Designing a minibinder against a PilZ domain protein from Nitrospira

The surface this binder covers combines a helix, neighbouring loops and parts of the strands of a PilZ domain-containing protein from Nitrospira. Its hydrophobic side chains lie among acidic ones. The binder is a helical protein of 87 residues that meets this surface with its second and third helices.

Target sequence: MRPARVLFTAERGILDPMERRQHRRVPAQVKSLLRANAHEVEGETVDLSLGGARIESDLVVQPGKYIIVKLIVPDLQEPILIEQAQVQWIHDQTFGVRFLEIRQQQLDELEQLIDECIALDEAGES

Starting binder: NEEEERRIRRIIRLFRRKLASLLRRIRELKREEGEEARREERRTKREFRFGALYFLRFIRRTAREGQEEEARAGLSILNSLPREAAQ

Co-folded model of the target and the binder:
């Protein structure tokens, strides 16, 4: 079995609008490590989906910048690695990123994390 | 096997105790005024969310390892916590 990458723009082909809207976004405050060039800075997600995140951090970025994102998950031996994400917008110390490059194993872990965050959020509504 | 069940139940009680303690602290902080109280409230909420996720992942691992009764008990405890205060 070979590791496979999911390229959200290239490997998914031409996406219709309905497929893009099926990336469920969950309010999830997950610790993160963000790397631009040689600088790694702590952050925390505000929300999270398979295709992107809103992140709060002191990292200095501009729209279009490429960064690496690591999500720190309890009881997981290695952080979830998003090998390439692109900054879409910035507002104060919060910025939105689009995930561009993530290996299949990491994507599976991300999906599991999102499912867990959804489950915790729904239990809290009760 | 019996020793493992006792270990699992002890861990579940520790998770419950810690999470309940964090919820009490959050409620106390919400009654306090000032920026320091707000900062500590945010920090405590982050700790609670991390712990709740950790507990859920432990519960799921426990079920995968064949301890379904203990996992079900843990999940019931997790779901019984009044988590709206930490969101």
């Amino acid at each position: 079995m070979r590791p496979a990458r999911v390229l959200f723009t290239a490997e998914r082909g031409i996406l219709d609008p309905m497929e893009r809207r099926q990336h469920r976004r969950v309010p999830a405050q997950v610790k993160s490590l963000l790397r631009a060039n040689a600088h790694e800075v702590e952050g925390e997600t505000v929300d999270l989906s398979l295709g992107g995140a809103r992140i709060e951090s002191d990292l200095v970025v501009q729209p279009g910048k490429y960064i690496i994102v690591k999500l720190i998950v309890p009881d997981l031996q290695e952080p979830i690695l998003i090998e390439q994400a692109q900054v879409q917008w910035i507002h104060d110390q919060t910025f939105g990123v689009r995930f561009l490059e993530i290996r299949q194993q990491q994507l599976d872990e991300l999906e599991q994390l999102i499912d867990e965050c959804i489950a915790l959020d729904e239990a809290g509504e009760s | 096997n019996e020793e493992e069940e006792r270990r699992i139940r002890r861990i579940i009680r520790l998770f419950r105790r810690k999470l309940a303690s964090l919820l009490r602290r959050i409620r106390e902080l919400k009654r306090e005024e000032g920026e320091e109280a707000r900062r500590e409230e945010r920090r405590t909420k982050r700790e609670f969310r991390f712990g709740a996720l950790y507990f859920l992942r432990f519960i799921r691992r426990t079920a995968r390892e064949g301890q379904e009764e203990e996992a079900r008990a843990g999940l019931s405890i997790l779901n019984s916590l009044p988590r709206e205060a930490a969101q």

All structures and gains or losses in binding described here are computed, and none has been confirmed by measurement. Each candidate is built from, and compared with, the best design so far, called the template. Changes are always made in the binder.

1. What happens to binding if we go with R46K and F50L, both in helix 2? Prediction: it gets weaker. R46 rests against target E44, whereas K46 forms a salt bridge with it and leans on target Q29. L50 covers target P74, as F50 does. However, binder R49 loses its own bridge to E44 and its packing against Q29, which may outweigh what the lysine adds.

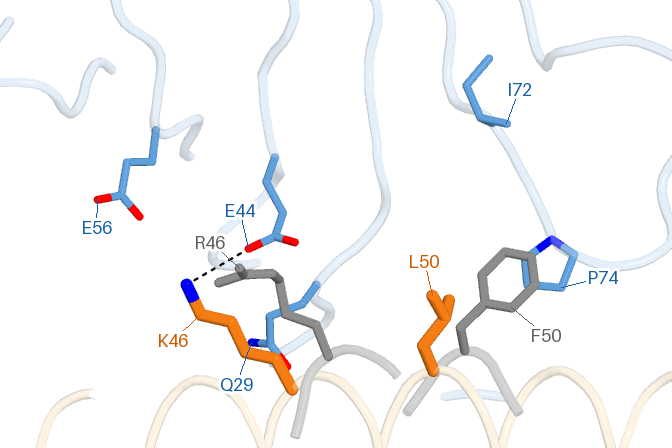
R46K and F50L near target Q29, E44 and P74, with old side chains gray, new ones orange and target residues blue. Throughout, dashed lines are the polar contacts of just the one model drawn; the discussion ignores those that don't recur across predictions.

2. Do R49F and F50M compromise binding relative to the template? Prediction: no, they improve it. Position 49 gives up a hydrogen bond to target Q29 and a salt bridge to target E44, and instead lays a ring against target A28 and Q29. Binder R46 takes over the bridge, while M50 stays on target P74. Plausibly the loop suits a flat, nonpolar partner, and a neighbour can supply the charge. Both changes enter the template.

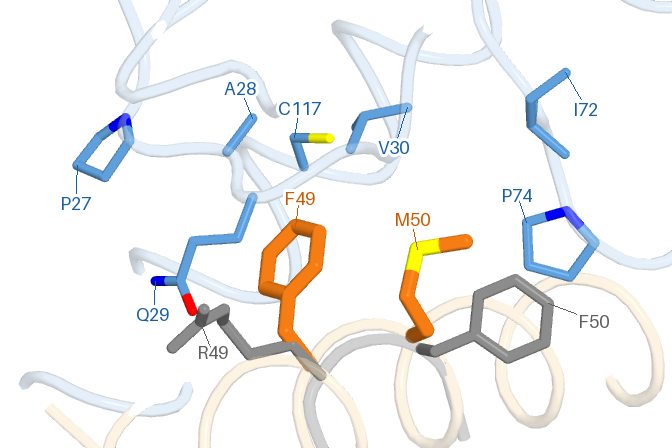
R49F and F50M with target A28, Q29 and P74.

3. If R60N and R83I were the only differences from the template, would binding remain the same? Prediction: no, it would fall sharply. In the template, R60 in helix 2 pairs with target E116, and R83 in helix 3 lies against target A123. The candidate cannot be placed reliably on the target. Asparagine is too short and lacks the charge to replace that salt bridge, but either change could be responsible.

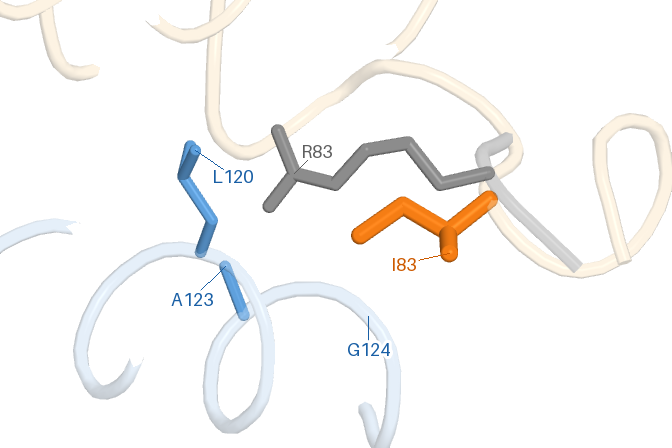
R83I, overlaid on the earlier pose, near target L120, A123 and G124.

4. How do M50F and N79F rate for affinity: positive, negative or null? Prediction: null, most likely. Phenylalanine and methionine both sit against target P74. In helix 3, F79 settles onto target A123, which N79 only grazes. The added contact brings no evident reward, and the template stays as it is.

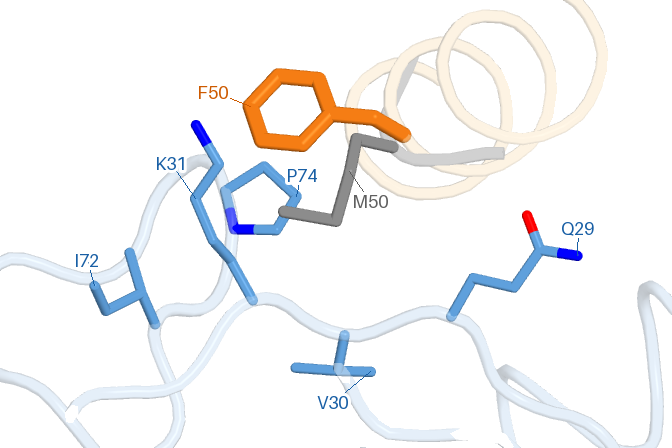
M50F with target P74 and nearby V30 and I72.

5. Is there any binding benefit from K45R and Y54K in helix 2? Prediction: none, the pair is a liability. Position 45 only brushes target Q29 with either side chain. K54 lies against target P74 and D75, just as Y54 does, so the contacts do not explain the decline. One possibility is that a flexible lysine covers proline less well than a ring.

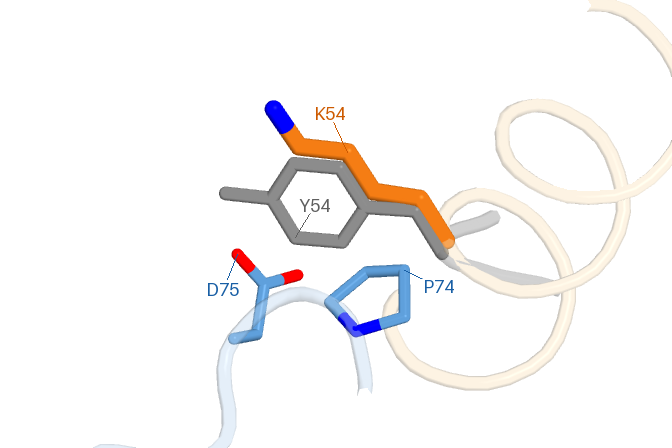
Y54K beside target P74 and D75.

6. Is binding lost with R46Y and L56R? Prediction: yes, it declines steeply. The template's R46 bridges to target E44, and its L56 rests on E116 and L120 of the target helix. No trustworthy pose emerges for the candidate. Tyrosine removes a charge partner and arginine brings charge up against a leucine, so both are plausible causes.

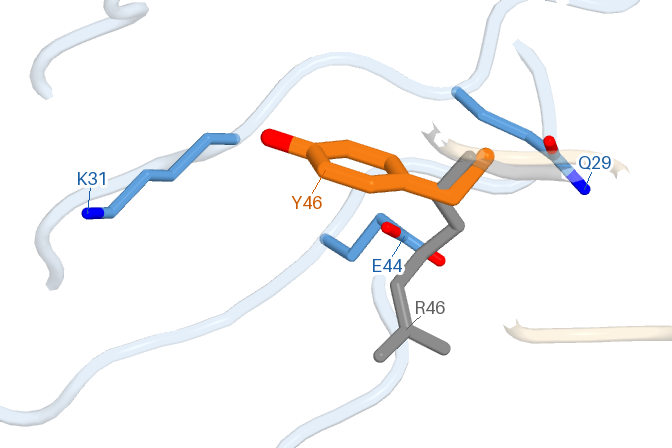
R46Y near target Q29, K31 and E44.

7. What happens to binding with F49V and Y54Q? Prediction: it gets much weaker. The template sets F49 against target A28 and Q29, and Y54 against target P74 and D75. With both rings gone, the binder's placement becomes uncertain. The smaller valine and polar glutamine may leave these loops poorly covered, though their effects cannot be separated.

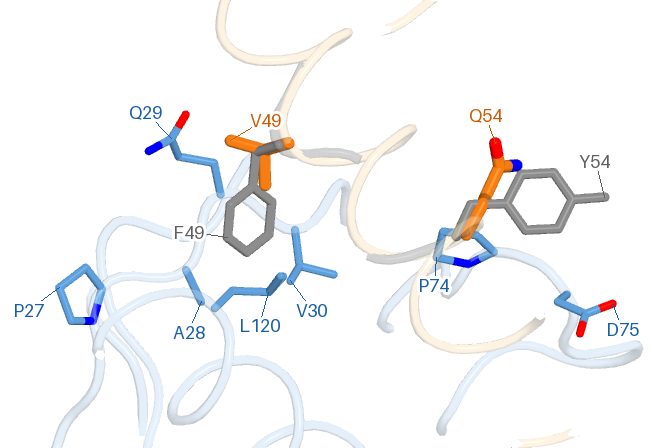
F49V and Y54Q, overlaid on the earlier pose, near target A28, Q29, P74 and D75.

8. Do F49L and L78I compromise binding relative to the template? Prediction: yes, severely. F49 covers target A28 and Q29, and L78 in helix 3 touches target L120. Both replacements are hydrophobic, yet no dependable pose is found. Shape may therefore matter: leucine lacks the flat face of a ring, and isoleucine branches closer to the backbone than leucine does.

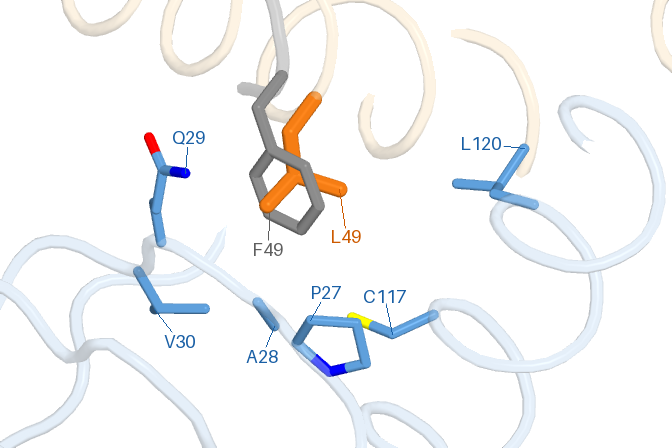
F49L near target A28, Q29 and V30.

9. If R46K, M50F and Q87R were the only differences, would binding remain the same? Prediction: no, it would increase. K46 preserves the packing and salt bridge with target E44, and F50 stays on target P74. At the binder's tail, Q87 skims target G124, while R87 also comes within light reach of target D121 and E125. Binder L78 loses contact with target L120. Attraction to those acids may help, but no single change can take the credit. All three join the template.

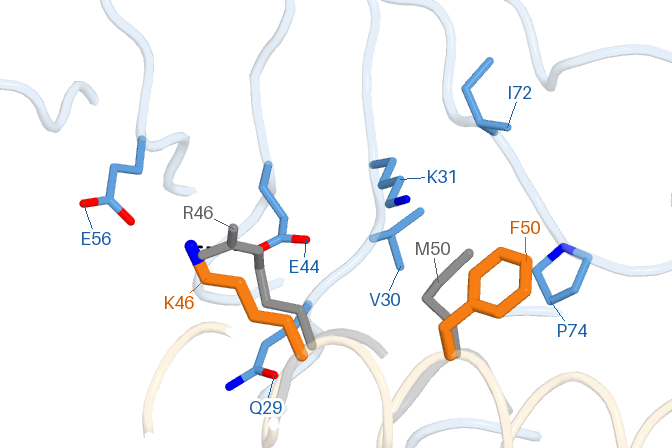
R46K and M50F with target E44 and P74.

10. Are L53K, L56F and R57L positive, negative or null for affinity? Prediction: strongly negative, most likely. These helix 2 positions form the middle of the interface. L53 contacts target P74, L113 and L120, and L56 contacts target E116 and L120. R57 lies along target V73, bonds to the P74 backbone and bridges to E116. The candidate has no convincing pose, perhaps because it puts charge into a hydrophobic patch while removing it beside an acid.

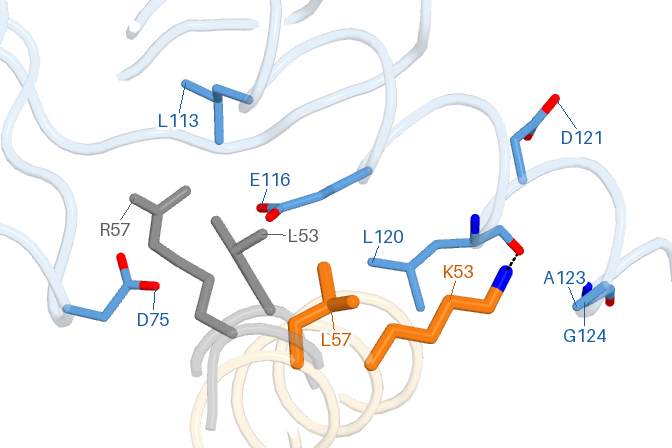
R57L and L53K near target D75, L113, E116 and L120.

11. Does binding benefit from L53W and R87Q? Prediction: no, it suffers greatly. W53 keeps target L113 and L120 and adds E116, but it leaves target P74, and the binder adopts a different pose. Q87 has no lasting contact where R87 brushes target D121, G124 and E125. Tryptophan may be too bulky for the space that leucine fills.

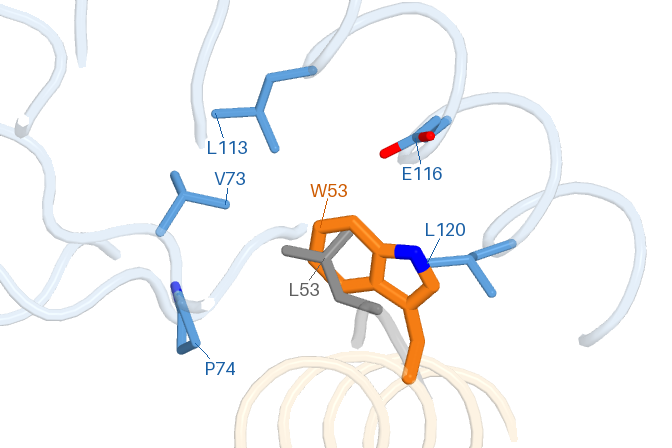
L53W among target P74, L113, E116 and L120.

12. Is binding lost with Q67Y, E69A and R87Q? Prediction: yes, it declines. Loop position 67 and helix 3 position 69 make no stable contact with the target, before or after. Q87 again gives up the light contacts near target D121 and E125. Elsewhere, binder R83 loses its hydrogen bond to the backbone of target L120, while binder L53 gains target E116. This fits a useful role for R87, although indirect effects of the other changes remain possible.

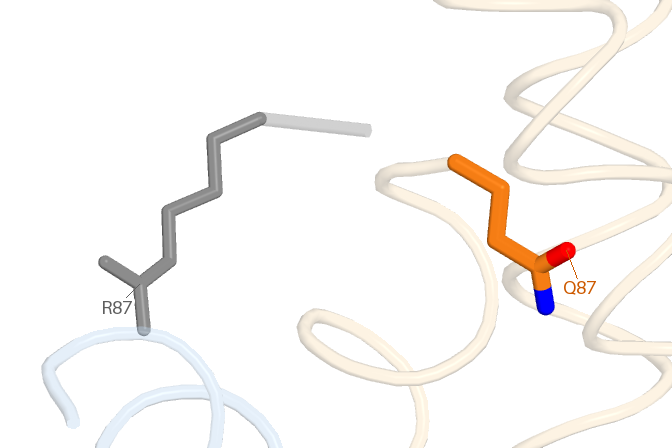
R87Q, with the old binder overlaid on the new pose and no target residue close enough to draw.

13. What happens to binding if we choose F58N and R83V? Prediction: it weakens a great deal. F58 in helix 2 grazes target D75, and N58 loses even that. R83 bonds to the backbone of target L120 and rests on A123, whereas V83 only skims that region and has no side-chain hydrogen-bond donor. New contacts from binder L53 to target E116 and binder L78 to target L120 do not compensate. Together with candidate 3, this suggests that position 83 needs a long, polar side chain.

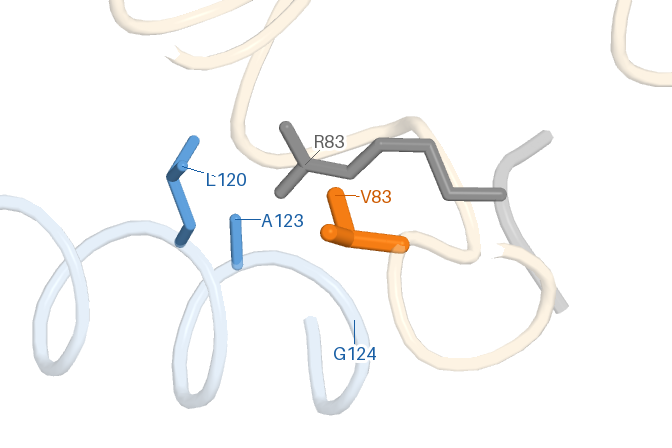
R83V beside target L120, A123 and G124.

14. Do R42K and P82V compromise binding relative to the template? Prediction: no, they are an improvement. Neither original residue holds a steady contact. Now K42 in helix 2 bridges to E56 on a target strand, and V82 in helix 3 nestles against target L120 and A123. Binder L53, R57 and L78 gain packing on target E116, D75 and L120 respectively, while R57 and R83 lose their hydrogen bonds to the backbone of target P74 and L120. The new contacts probably contribute, and replacing proline may also steady the helix. Both changes pass into the template.

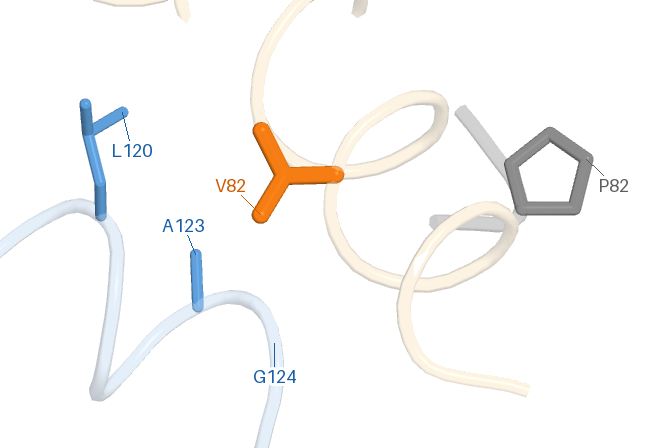
P82V near target L120, A123 and G124, with the old binder overlaid on the new pose.

15. If K46R and F49R were the only differences, would binding remain the same? Prediction: no, it would decrease. R46 engages target E44 just as K46 does. R49 gains a hydrogen bond to target Q29 but leaves A28 uncovered. Binder N79 and R83 also lose their holds on target A123 and the S126 backbone. Read alongside candidate 2, this suggests that the ring at 49 is worth more than the hydrogen bond.

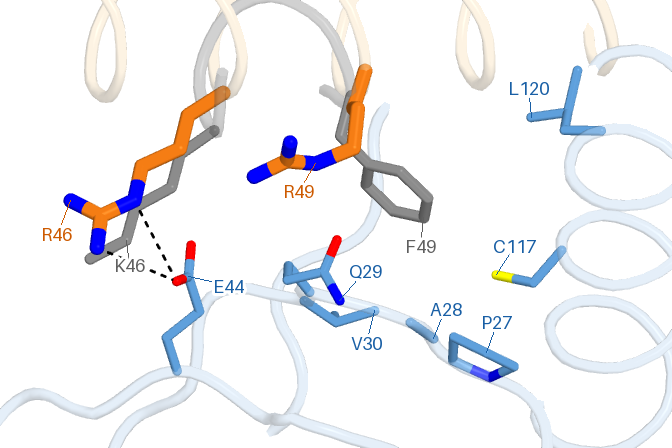
F49R and K46R with target A28, Q29 and E44.

16. Would we rate L53Y and R60E as positive, negative or null for affinity? Prediction: very negative, most likely. In the template, L53 sits among target P74, L113, E116 and L120, and R60 pairs with E116. The candidate's position on the target is unresolved. Tyrosine could crowd the central patch, and glutamate would be expected to repel E116.

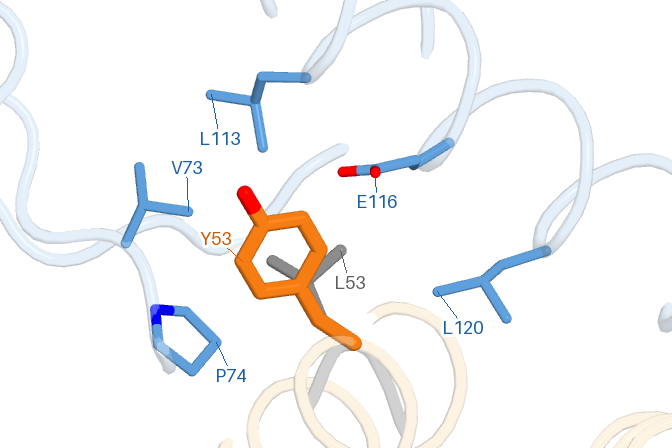
L53Y, overlaid on the earlier pose, among target P74, L113, E116 and L120.

17. Is there a binding benefit from F49Y, F50R and V82I? Prediction: none, they are a major liability. Y49 only grazes target Q29 and no longer covers A28. R50 leaves target P74 and bridges to E44, but lies against the like charge of target K31. I82 retains valine's contacts with target L120 and A123. Binder K46 and R57 gain bridges to target E56 and D75, yet K46 loses packing on E44, and binder L53 slips off P74 and E116. Extra salt bridges seem a poor exchange for that packing.

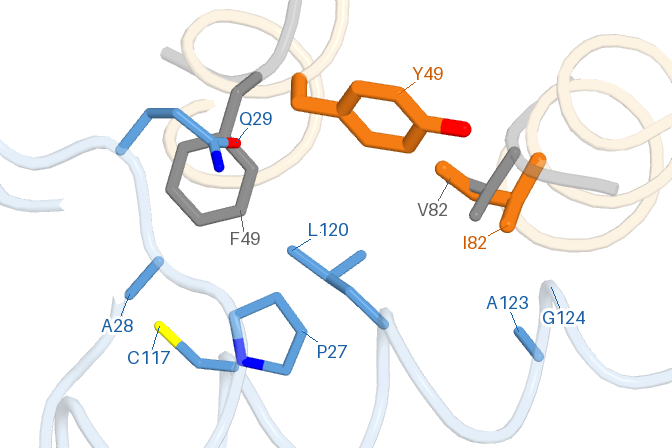
V82I and F49Y near target A28, Q29, L120 and A123.

18. Is binding lost with L53I and R57M? Prediction: yes, it drops heavily. The template's L53 fills the patch around target P74, L113 and L120, while R57 runs along target V73 and D75 and bridges to E116. No credible pose is obtained for the candidate. Methionine keeps much of arginine's length but none of its charge, and isoleucine reshapes the central contact, so either may be costly.

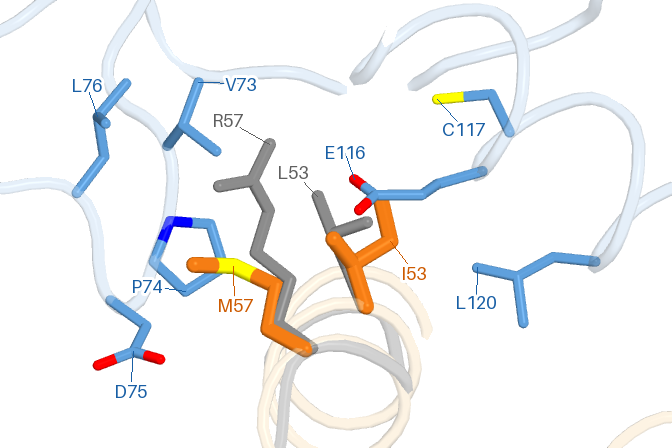
R57M and L53I, overlaid on the earlier pose, near target V73, P74, D75, E116 and L120.

The best design overall is candidate 14, which differs from the start by R42K, R46K, R49F, P82V and Q87R. Its interface is modelled with confidence, and it is predicted to bind far better than the starting binder.

Final binder: NEEEERRIRRIIRLFRRKLASLLRRIRELKREEGEEARREEKRTKKEFFFGALYFLRFIRRTAREGQEEEARAGLSILNSLVREAAR

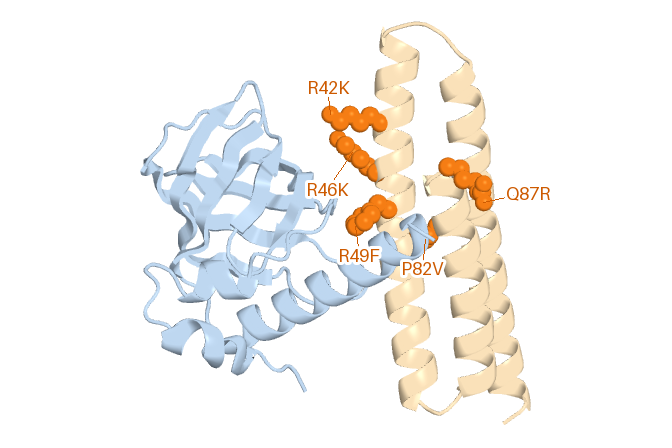
The whole final complex, with the target pale blue, the binder pale orange and side chains that differ from the start as orange spheres.

What does this target want from a binder? Since the changes always come in groups, preferences at single positions are inferences. The predictions favor a hydrophobic centre, with leucines at binder positions 53 and 56 covering the patch formed by target P74, L113 and L120. They favor F49 against target A28 and Q29, phenylalanine or methionine at 50 against target P74, and Y54 beside it. From helix 3, L78 and V82 extend the cover over target L120 and A123.

Around that centre, the predictions favor positive side chains facing the target's acids: K42 for E56, lysine or arginine at 46 for E44, R57 and R60 for E116, and R61 for D75. They also favor R83, which can reach the target's backbone, and more tentatively R87 at the tail.

They argue against larger, charged or differently branched residues at 53, replacing the phenylalanine at 49, short hydrophobic residues at 83, positive charge at 50 or 56, and removing the charges that face target E116. Added contacts appear most useful when they leave the central packing intact.